# Fitting a minibinder to a PaaI family thioesterase

A phenylalanine stands out from an exposed β-strand of the target, a PaaI family thioesterase from Emcibacter. The strand offers its backbone for pairing, and nearby lies a helix that begins with asparagine, glycine and alanine. An 88-residue minibinder is modelled across both features.

Target sequence: MSLDLKQILPYVMHANKIGIEILGTEGTAVLSRLNYSDAISVGKGKGIIANGAVSTLLDTALGMAVFQKVGELRGMATLDLRVDFLRASTPFSPINARSECIRLTREVAFVQGEAWCEDPAQPVARASAAFSISDQNVGSMG

Starting binder: HRHLVAEFDLTFDDLRGALGPDFIDQDDDRARWAIYYRTRGGELRSATVEVPARLFLPPTDPDEIVRHRITTTLDGNTLHLRFEREDR

In silico complex, binder last:
Amino acid sequence: MSLDLKQILPYVMHANKIGIEILGTEGTAVLSRLNYSDAISVGKGKGIIANGAVSTLLDTALGMAVFQKVGELRGMATLDLRVDFLRASTPFSPINARSECIRLTREVAFVQGEAWCEDPAQPVARASAAFSISDQNVGSMG
Amino acid sequence: HRHLVAEFDLTFDDLRGALGPDFIDQDDDRARWAIYYRTRGGELRSATVEVPARLFLPPTDPDEIVRHRITTTLDGNTLHLRFEREDR
Repeated sequence: MSLDLKQILPYVMHANKIGIEILGTEGTAVLSRLNYSDAISVGKGKGIIANGAVSTLLDTALGMAVFQKVGELRGMATLDLRVDFLRASTPFSPINARSECIRLTREVAFVQGEAWCEDPAQPVARASAAFSISDQNVGSMG
Repeated sequence: HRHLVAEFDLTFDDLRGALGPDFIDQDDDRARWAIYYRTRGGELRSATVEVPARLFLPPTDPDEIVRHRITTTLDGNTLHLRFEREDR
């Protein structure tokens, strides 16, 4: 039983306002992308995506990985989120991300992910997080 | 070596859980996000967090690595934000 993450994204967060999309899954891993737009850029025409928007990409990607691992919607809250920013994005380029829930307990999911432009061996950022998870379905999505 | 550059504690009166951050915008001076949280009654609310933009500036050169770390931790009704920078 798999959850359709593309249909869930607009209801969970406002992430699609800045151009985040779900590309697909690889088992329990989720593939996503933050598309470039001037609205999320910095550097006065350099076309570099703001680290704040990269944080939103990774937070969204990590949450989607929890949904992918659990296979259903549940109430979640971020317990902690750590984002390491390693390098600037390629000018005018989208940022790709891969996220995965690496451990799931009854009440907590541990997730990690990385974001990159062209070469996943040279990430723009990496993140890890813990989310609390409720026992109950989230409303009408279930 | 890593050192703290900034920290913020944001206390919400009726916080049960938090989601976020959702990027709003950034100019040369300020960066803004929305933090979503749920009240004890289950209502979804949001608050705007505004910090100096320099805490989020990427390196000016794509080949330059300047490590920044942002840590967000929820503790009861308080959201802790810590900004750290690693020396070269």

At the outset, binder His68, Ile70, Thr72 and Leu74 pair through their backbones with target Phe85, Val83, Leu81 and Leu79, respectively. Binder Phe23, Trp33 and Phe56 gather around target Gly52 on the helix.

All structures and binding effects here come from computation, not measurement. Each mutant is compared with the parent sequence, meaning the best design up to that point, and mutations are always in the binder.

## Phe23Lys/Phe56Gly/Val66Thr/Thr72Ile

With these mutations, the complex is predicted to form less readily. In the parent, Phe23 lies among target Ile18, Ile40, Ala50, Gly52 and Ala53, while Phe56 covers target Asn51 and Gly52. Neither Lys23 nor Gly56 holds a lasting contact, and the binder sits differently. Ile72 loses the backbone bond to target Leu81, and Thr66 stays peripheral. Removing the aromatic rings is the likeliest cause, although the mutations cannot be separated.

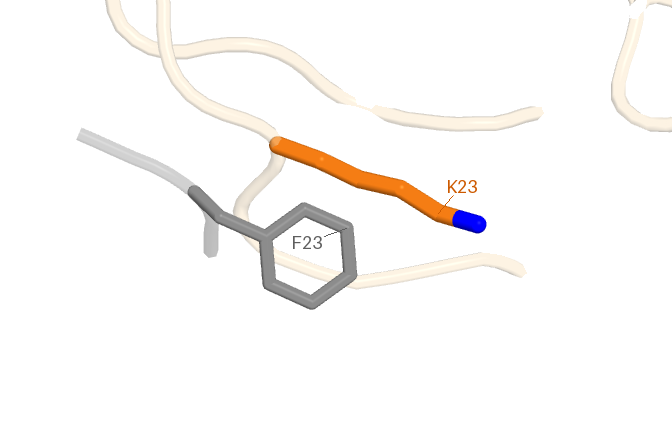
Phe23Lys, with the old binder laid onto the new pose, the old side chain gray and the new one orange; target residues, blue in close-ups, are too distant to appear. These views use one predicted model apiece and draw its polar contacts as dashes; the description keeps to bonds found in a majority of the models.

## Gly20Val

The Gly20Val mutant is expected to bind about as well as the parent sequence. Gly20 sits in a loop, just grazing target Asp59, Thr78 and Leu81. Valine settles against Thr78, but this modest addition apparently brings little, and the glycine stays.

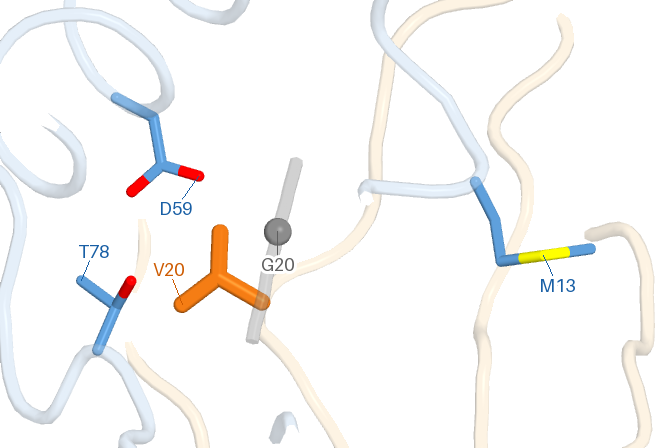
Gly20Val beside target Met13, Asp59 and Thr78.

## Phe23Gln/Leu57Glu/His68Phe

Relative to the parent sequence, these mutations make the predicted interaction far weaker. The mutant cannot be placed reliably, so only the old contacts guide us. Glutamine puts a polar amide where Phe23 meets a largely nonpolar surface, glutamate brings charge near target Asn51, and position 68 changes where it rests on target Phe85. Any of these could contribute.

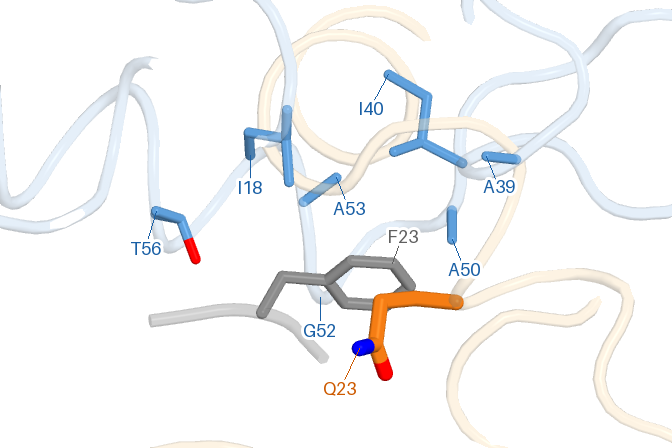
Phe23Gln, laid onto the parent's pose, with target Ile18, Ile40, Ala50, Gly52, Ala53 and Thr56.

## Tyr36Met/Arg69His/Ile70Tyr/Thr72Phe

As modelled, this mutant engages the target about as strongly as the parent does. The strand pairing slips: Tyr70 pairs with target Leu81 instead of Val83 and also hydrogen-bonds to target Ser55. His69 exchanges the arginine's salt bridge with target Asp84 for hydrogen bonds to target Asp80 and Arg82, removing a close approach of positive charges. Phe72 gives up its backbone bond and leans on target Thr78, while Met36 lets go of target His14. Gains and losses seem to cancel, and the parent is retained.

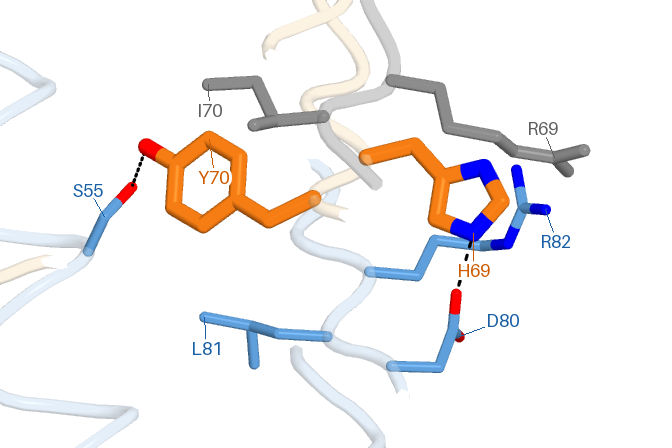
Ile70Tyr and Arg69His with target Ser55, Asp80, Leu81 and Arg82, the old binder laid onto the new pose.

## Phe23Thr/Gln26Phe/His68Leu

What these mutations do to predicted binding is weaken it severely, leaving no trustworthy arrangement of the complex. Threonine is probably too short to span the surface that Phe23 covers. However, Gln26 against target Val42 and His68 against target Phe85 are also replaced, so position 23 cannot take all the blame.

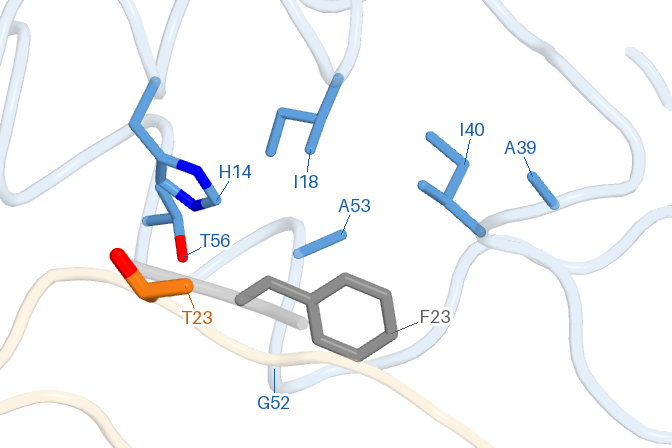
Phe23Thr among target His14, Ile18, Ile40, Gly52, Ala53 and Thr56.

## Arg67Leu

Under Arg67Leu, the computed affinity hardly moves. Arg67 only brushes target Phe85 and Leu86, and leucine is just as loosely associated with target Arg82, Val83 and Asp84. Binder Val66 comes to rest on target Phe85, with no evident net benefit. The mutation is not kept.

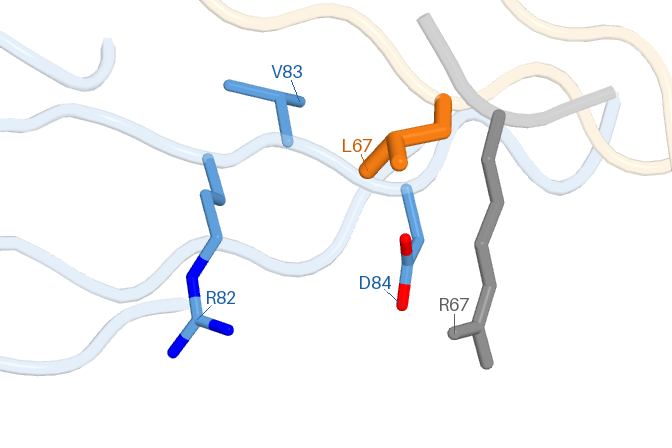
Arg67Leu near target Arg82, Val83 and Asp84, the old binder laid onto the new pose.

## Gly20Phe

If the binder takes on Gly20Phe, its complex is expected to form more readily. The ring lies against target Asp59, Thr78 and Leu81, which glycine scarcely reaches. Valine engages only Thr78, so the advantage probably comes from a longer, broader side chain that bridges the patch. Binder Val66 also gains contact with target Phe85, and binder Thr71 with target Asp80.

This mutant becomes the parent sequence. Its strand pairing is displaced by two residues from the start, with His68 opposite target Val83 and Ile70 opposite target Leu81.

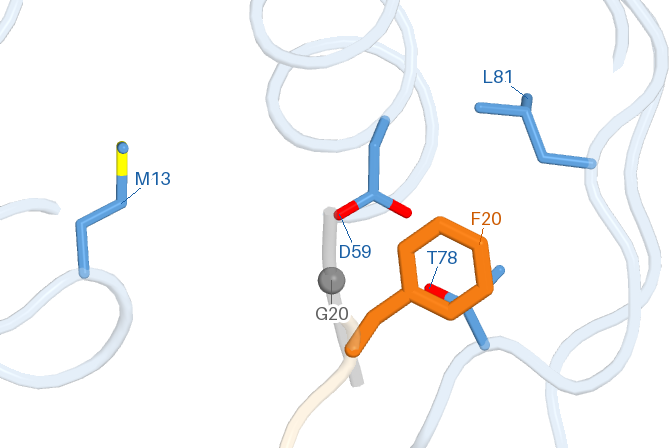
Gly20Phe with target Met13, Asp59, Thr78 and Leu81.

## Phe23Arg

Compared with the new parent, Phe23Arg makes the modelled interaction far weaker, and no dependable binding mode emerges. Here position 23 is isolated. The phenyl ring covers target Ile40, Ala50, Gly52 and Ala53, while its backbone hydrogen-bonds to target Thr56. That surface offers no countercharge for arginine, so burying the guanidinium group is presumably costly. Loss of this ring could also explain much of the earlier results with lysine, glutamine and threonine.

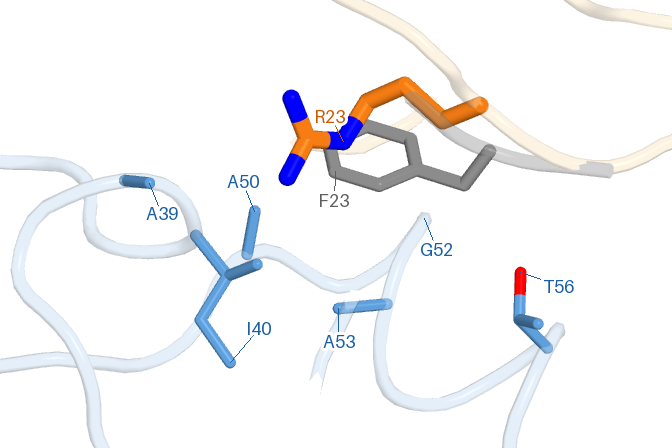
Phe23Arg with target Ala39, Ile40, Ala50, Gly52, Ala53 and Thr56.

## Phe20Val/Leu44Phe/Pro58Ala

This mutant is predicted to engage the target much less strongly than the parent. Val20 still meets target Asp59 and Thr78 but falls short of Leu81. Pro58 nestles among target Val42, Ile48 and Ala88, whereas alanine only skims the surface, and Phe44 finds no stable partner. Binder Leu57 also leaves target Val42, and binder Thr71 leaves target Asp80. Thinner packing in both loops plausibly adds up to the large loss.

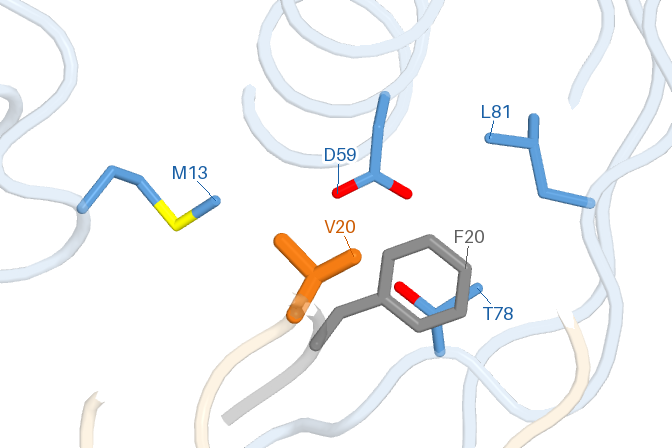
Phe20Val beside target Met13, Asp59, Thr78 and Leu81.

## Phe20Val/Phe23Gly/Glu64Arg/Ile70Met

The expected effect of this set is to weaken binding greatly, and the binder's position becomes uncertain. Both the ring over target Leu81 and the ring over target Gly52 disappear, which is probably explanation enough. Glu64 is marginal to the parent's interface and Ile70 pairs through its backbone, but their replacements cannot be judged separately.

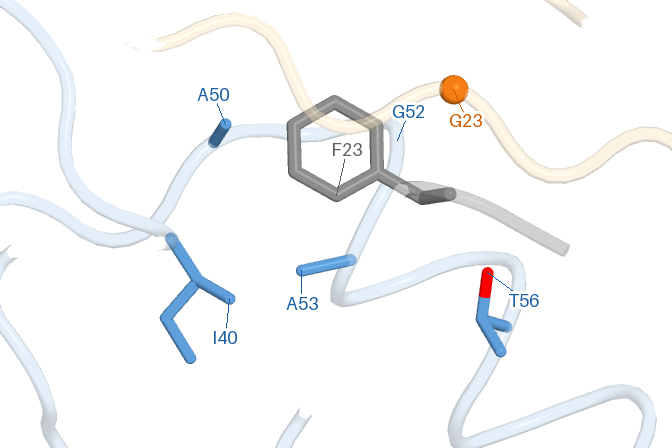
Phe23Gly with target Ile40, Ala50, Gly52, Ala53 and Thr56.

## Leu19Phe/Trp33Asn/Phe56Lys/Arg67Phe

These mutations sharply weaken binding in the prediction, which yields no credible complex. In the parent, Trp33 and Phe56 both press on target Gly52. Glycine leaves the helix backbone open to flat rings, and asparagine and lysine are likely poor substitutes. The salt bridge that Arg67 now makes with target Asp84 is also forfeited, while Leu19 has only glancing contacts to lose.

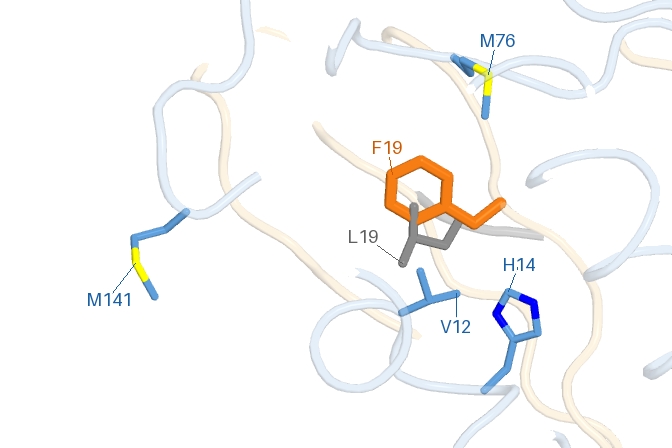
Leu19Phe near target Val12, His14, Met76 and Met141.

## Ala18Tyr/Tyr37Arg/His68Asn

Under these mutations, the predicted affinity moves upward. Asn68 preserves the histidine's backbone pairing with target Val83 and its contact with Phe85, and adds a hydrogen bond to target Asn51. It thus ties together the target's strand and helix, an attractive explanation, though not an isolated one. Tyr18 merely grazes target Met141, and Arg37 makes no persistent contact. Elsewhere, binder Arg67 approaches target Arg82 despite their like charges, and binder Val66 loses its packing against target Phe85. All three mutations are carried forward.

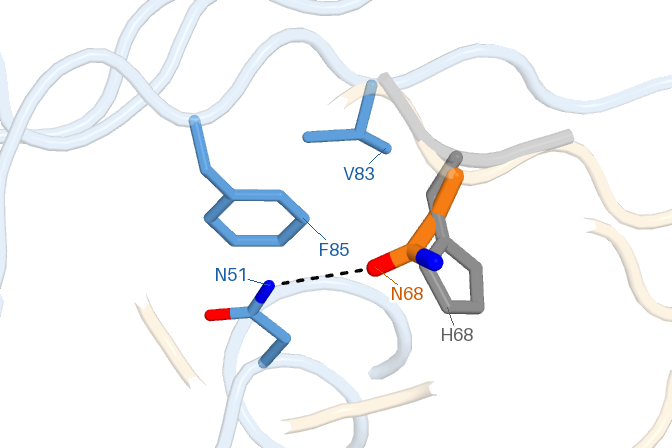
His68Asn with target Asn51, Val83 and Phe85.

## Trp33Phe

With Trp33Phe, the complex is predicted to form less readily. The smaller ring still sits on target Gly52, but binder Asn68 loses its hydrogen bond to target Asn51, and renewed packing of binder Val66 on target Phe85 does not compensate. The bulkier indole may help hold the neighbouring geometry in place, and the tryptophan stays.

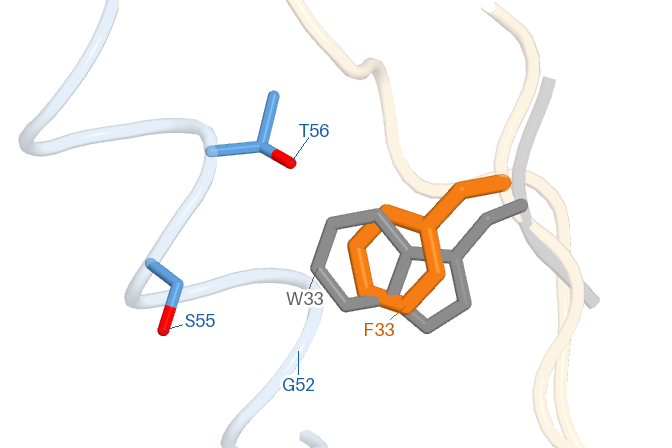
Trp33Phe beside target Gly52, Ser55 and Thr56.

## Thr11Asp/Gly17Glu/Arg30Val/Arg37Tyr

This mutant is predicted to bind more strongly than the parent sequence. The mutated residues' own contacts do not explain why: Glu17 just brushes target Gln7, and Asp11, Val30 and the restored Tyr37 have no steady partner on the target. New hydrogen bonds do reach target His14, from binder Tyr36 and the backbone of binder Phe23. A subtle adjustment of the binder's sheet or its more negative charge might be responsible. The whole set passes into the parent sequence.

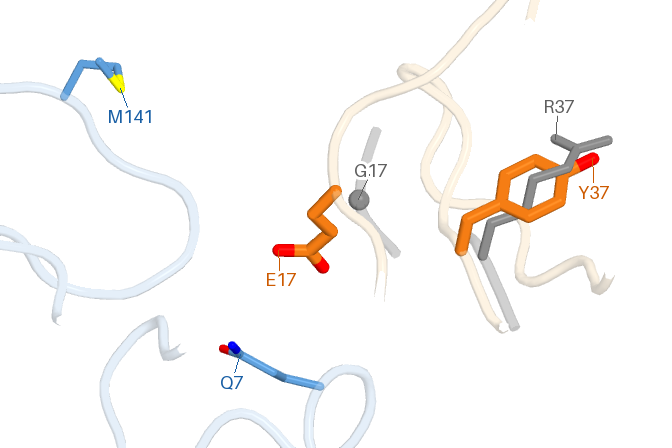
Gly17Glu and Arg37Tyr, with target Gln7 and Met141.

## Phe56Asn/Pro59Arg/Val66Met/Arg69Pro

Relative to the parent, these mutations make the computed interaction far weaker, with no well-defined placement of the binder. Proline at 69 removes a salt bridge to target Asp80 and, lacking an amide hydrogen, probably disrupts the pairing strand. The set also replaces Phe56 over target Gly52, Pro59 against target Phe85 and Arg87, and Val66, whose backbone pairs with Phe85. The damage may well have several sources.

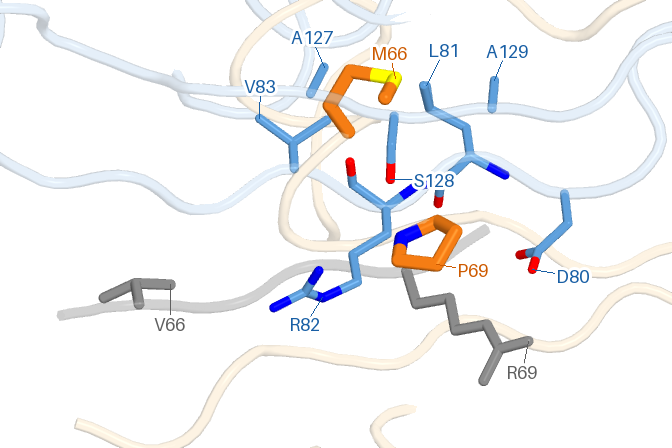
Val66Met and Arg69Pro, laid onto the parent's pose, with target Asp80 to Val83 and Ala127 to Ala129.

## Leu57Arg/Glu64Asp/Ile70Val

As modelled, this mutant engages the target far less strongly than the parent does. Leu57 rests on target Val42 and bonds through its backbone to target Asn51, whereas arginine keeps only a slight touch on Asn51. Asp64 has no lasting contact. The binder shifts, and Val70 pairs with target Val83 instead of Leu81. Binder Val70 and Phe56 gain packing on target Phe85, but binder Phe20 comes off target Thr78 and Leu81, and binder Asp22 off target His14. The displacement seems to cost more than it returns, though which mutation drives it is unresolved.

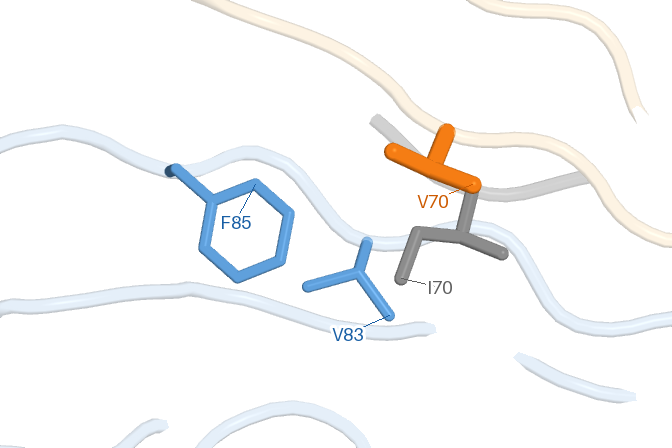
Ile70Val with target Val83 and Phe85, the old binder laid onto the new pose.

## The resulting binder and the target's preferences

The best design carries Thr11Asp/Gly17Glu/Ala18Tyr/Gly20Phe/Arg30Val/His68Asn. It is predicted to bind far better than the starting binder, and its interface is modelled with confidence.

Final sequence: HRHLVAEFDLDFDDLREYLFPDFIDQDDDVARWAIYYRTRGGELRSATVEVPARLFLPPTDPDEIVRNRITTTLDGNTLHLRFEREDR

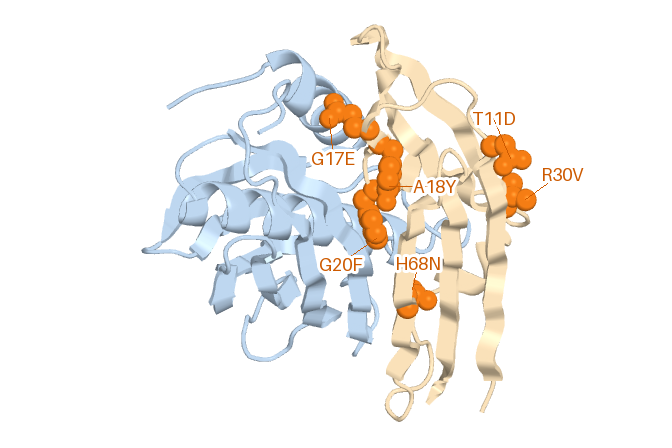
The final complex, with the target pale blue, the binder pale orange and the side chains that differ from the start as orange spheres.

The predictions favor aromatic cover around target Gly52. The evidence is clearest for binder Phe23, where every mutant lacking the ring fares worse, and for Trp33, which outperforms phenylalanine. Support for Phe56 comes only from combined mutations. At binder position 20, they favor a ring large enough to span target Asp59, Thr78 and Leu81, where valine is insufficient.

They also favor an intact binder strand, with Val66, Asn68, Ile70 and Thr72 paired to target Phe85, Val83, Leu81 and Leu79. Polar side chains appear to suit this strand: Asn68 reaches target Asn51, and Arg67 and Arg69 form salt bridges with target Asp84 and Asp80. In the preceding binder loop, nonpolar Leu57, Pro58 and Pro59 cover the target around Val42, Ile48 and Phe85.

Above all, the predictions argue against a charged, polar or small residue at binder position 23, and against shrinking positions 20 or 33. More tentatively, since these changes come in combination, they discourage charge in the binder loop from 56 to 59 and proline in the pairing strand.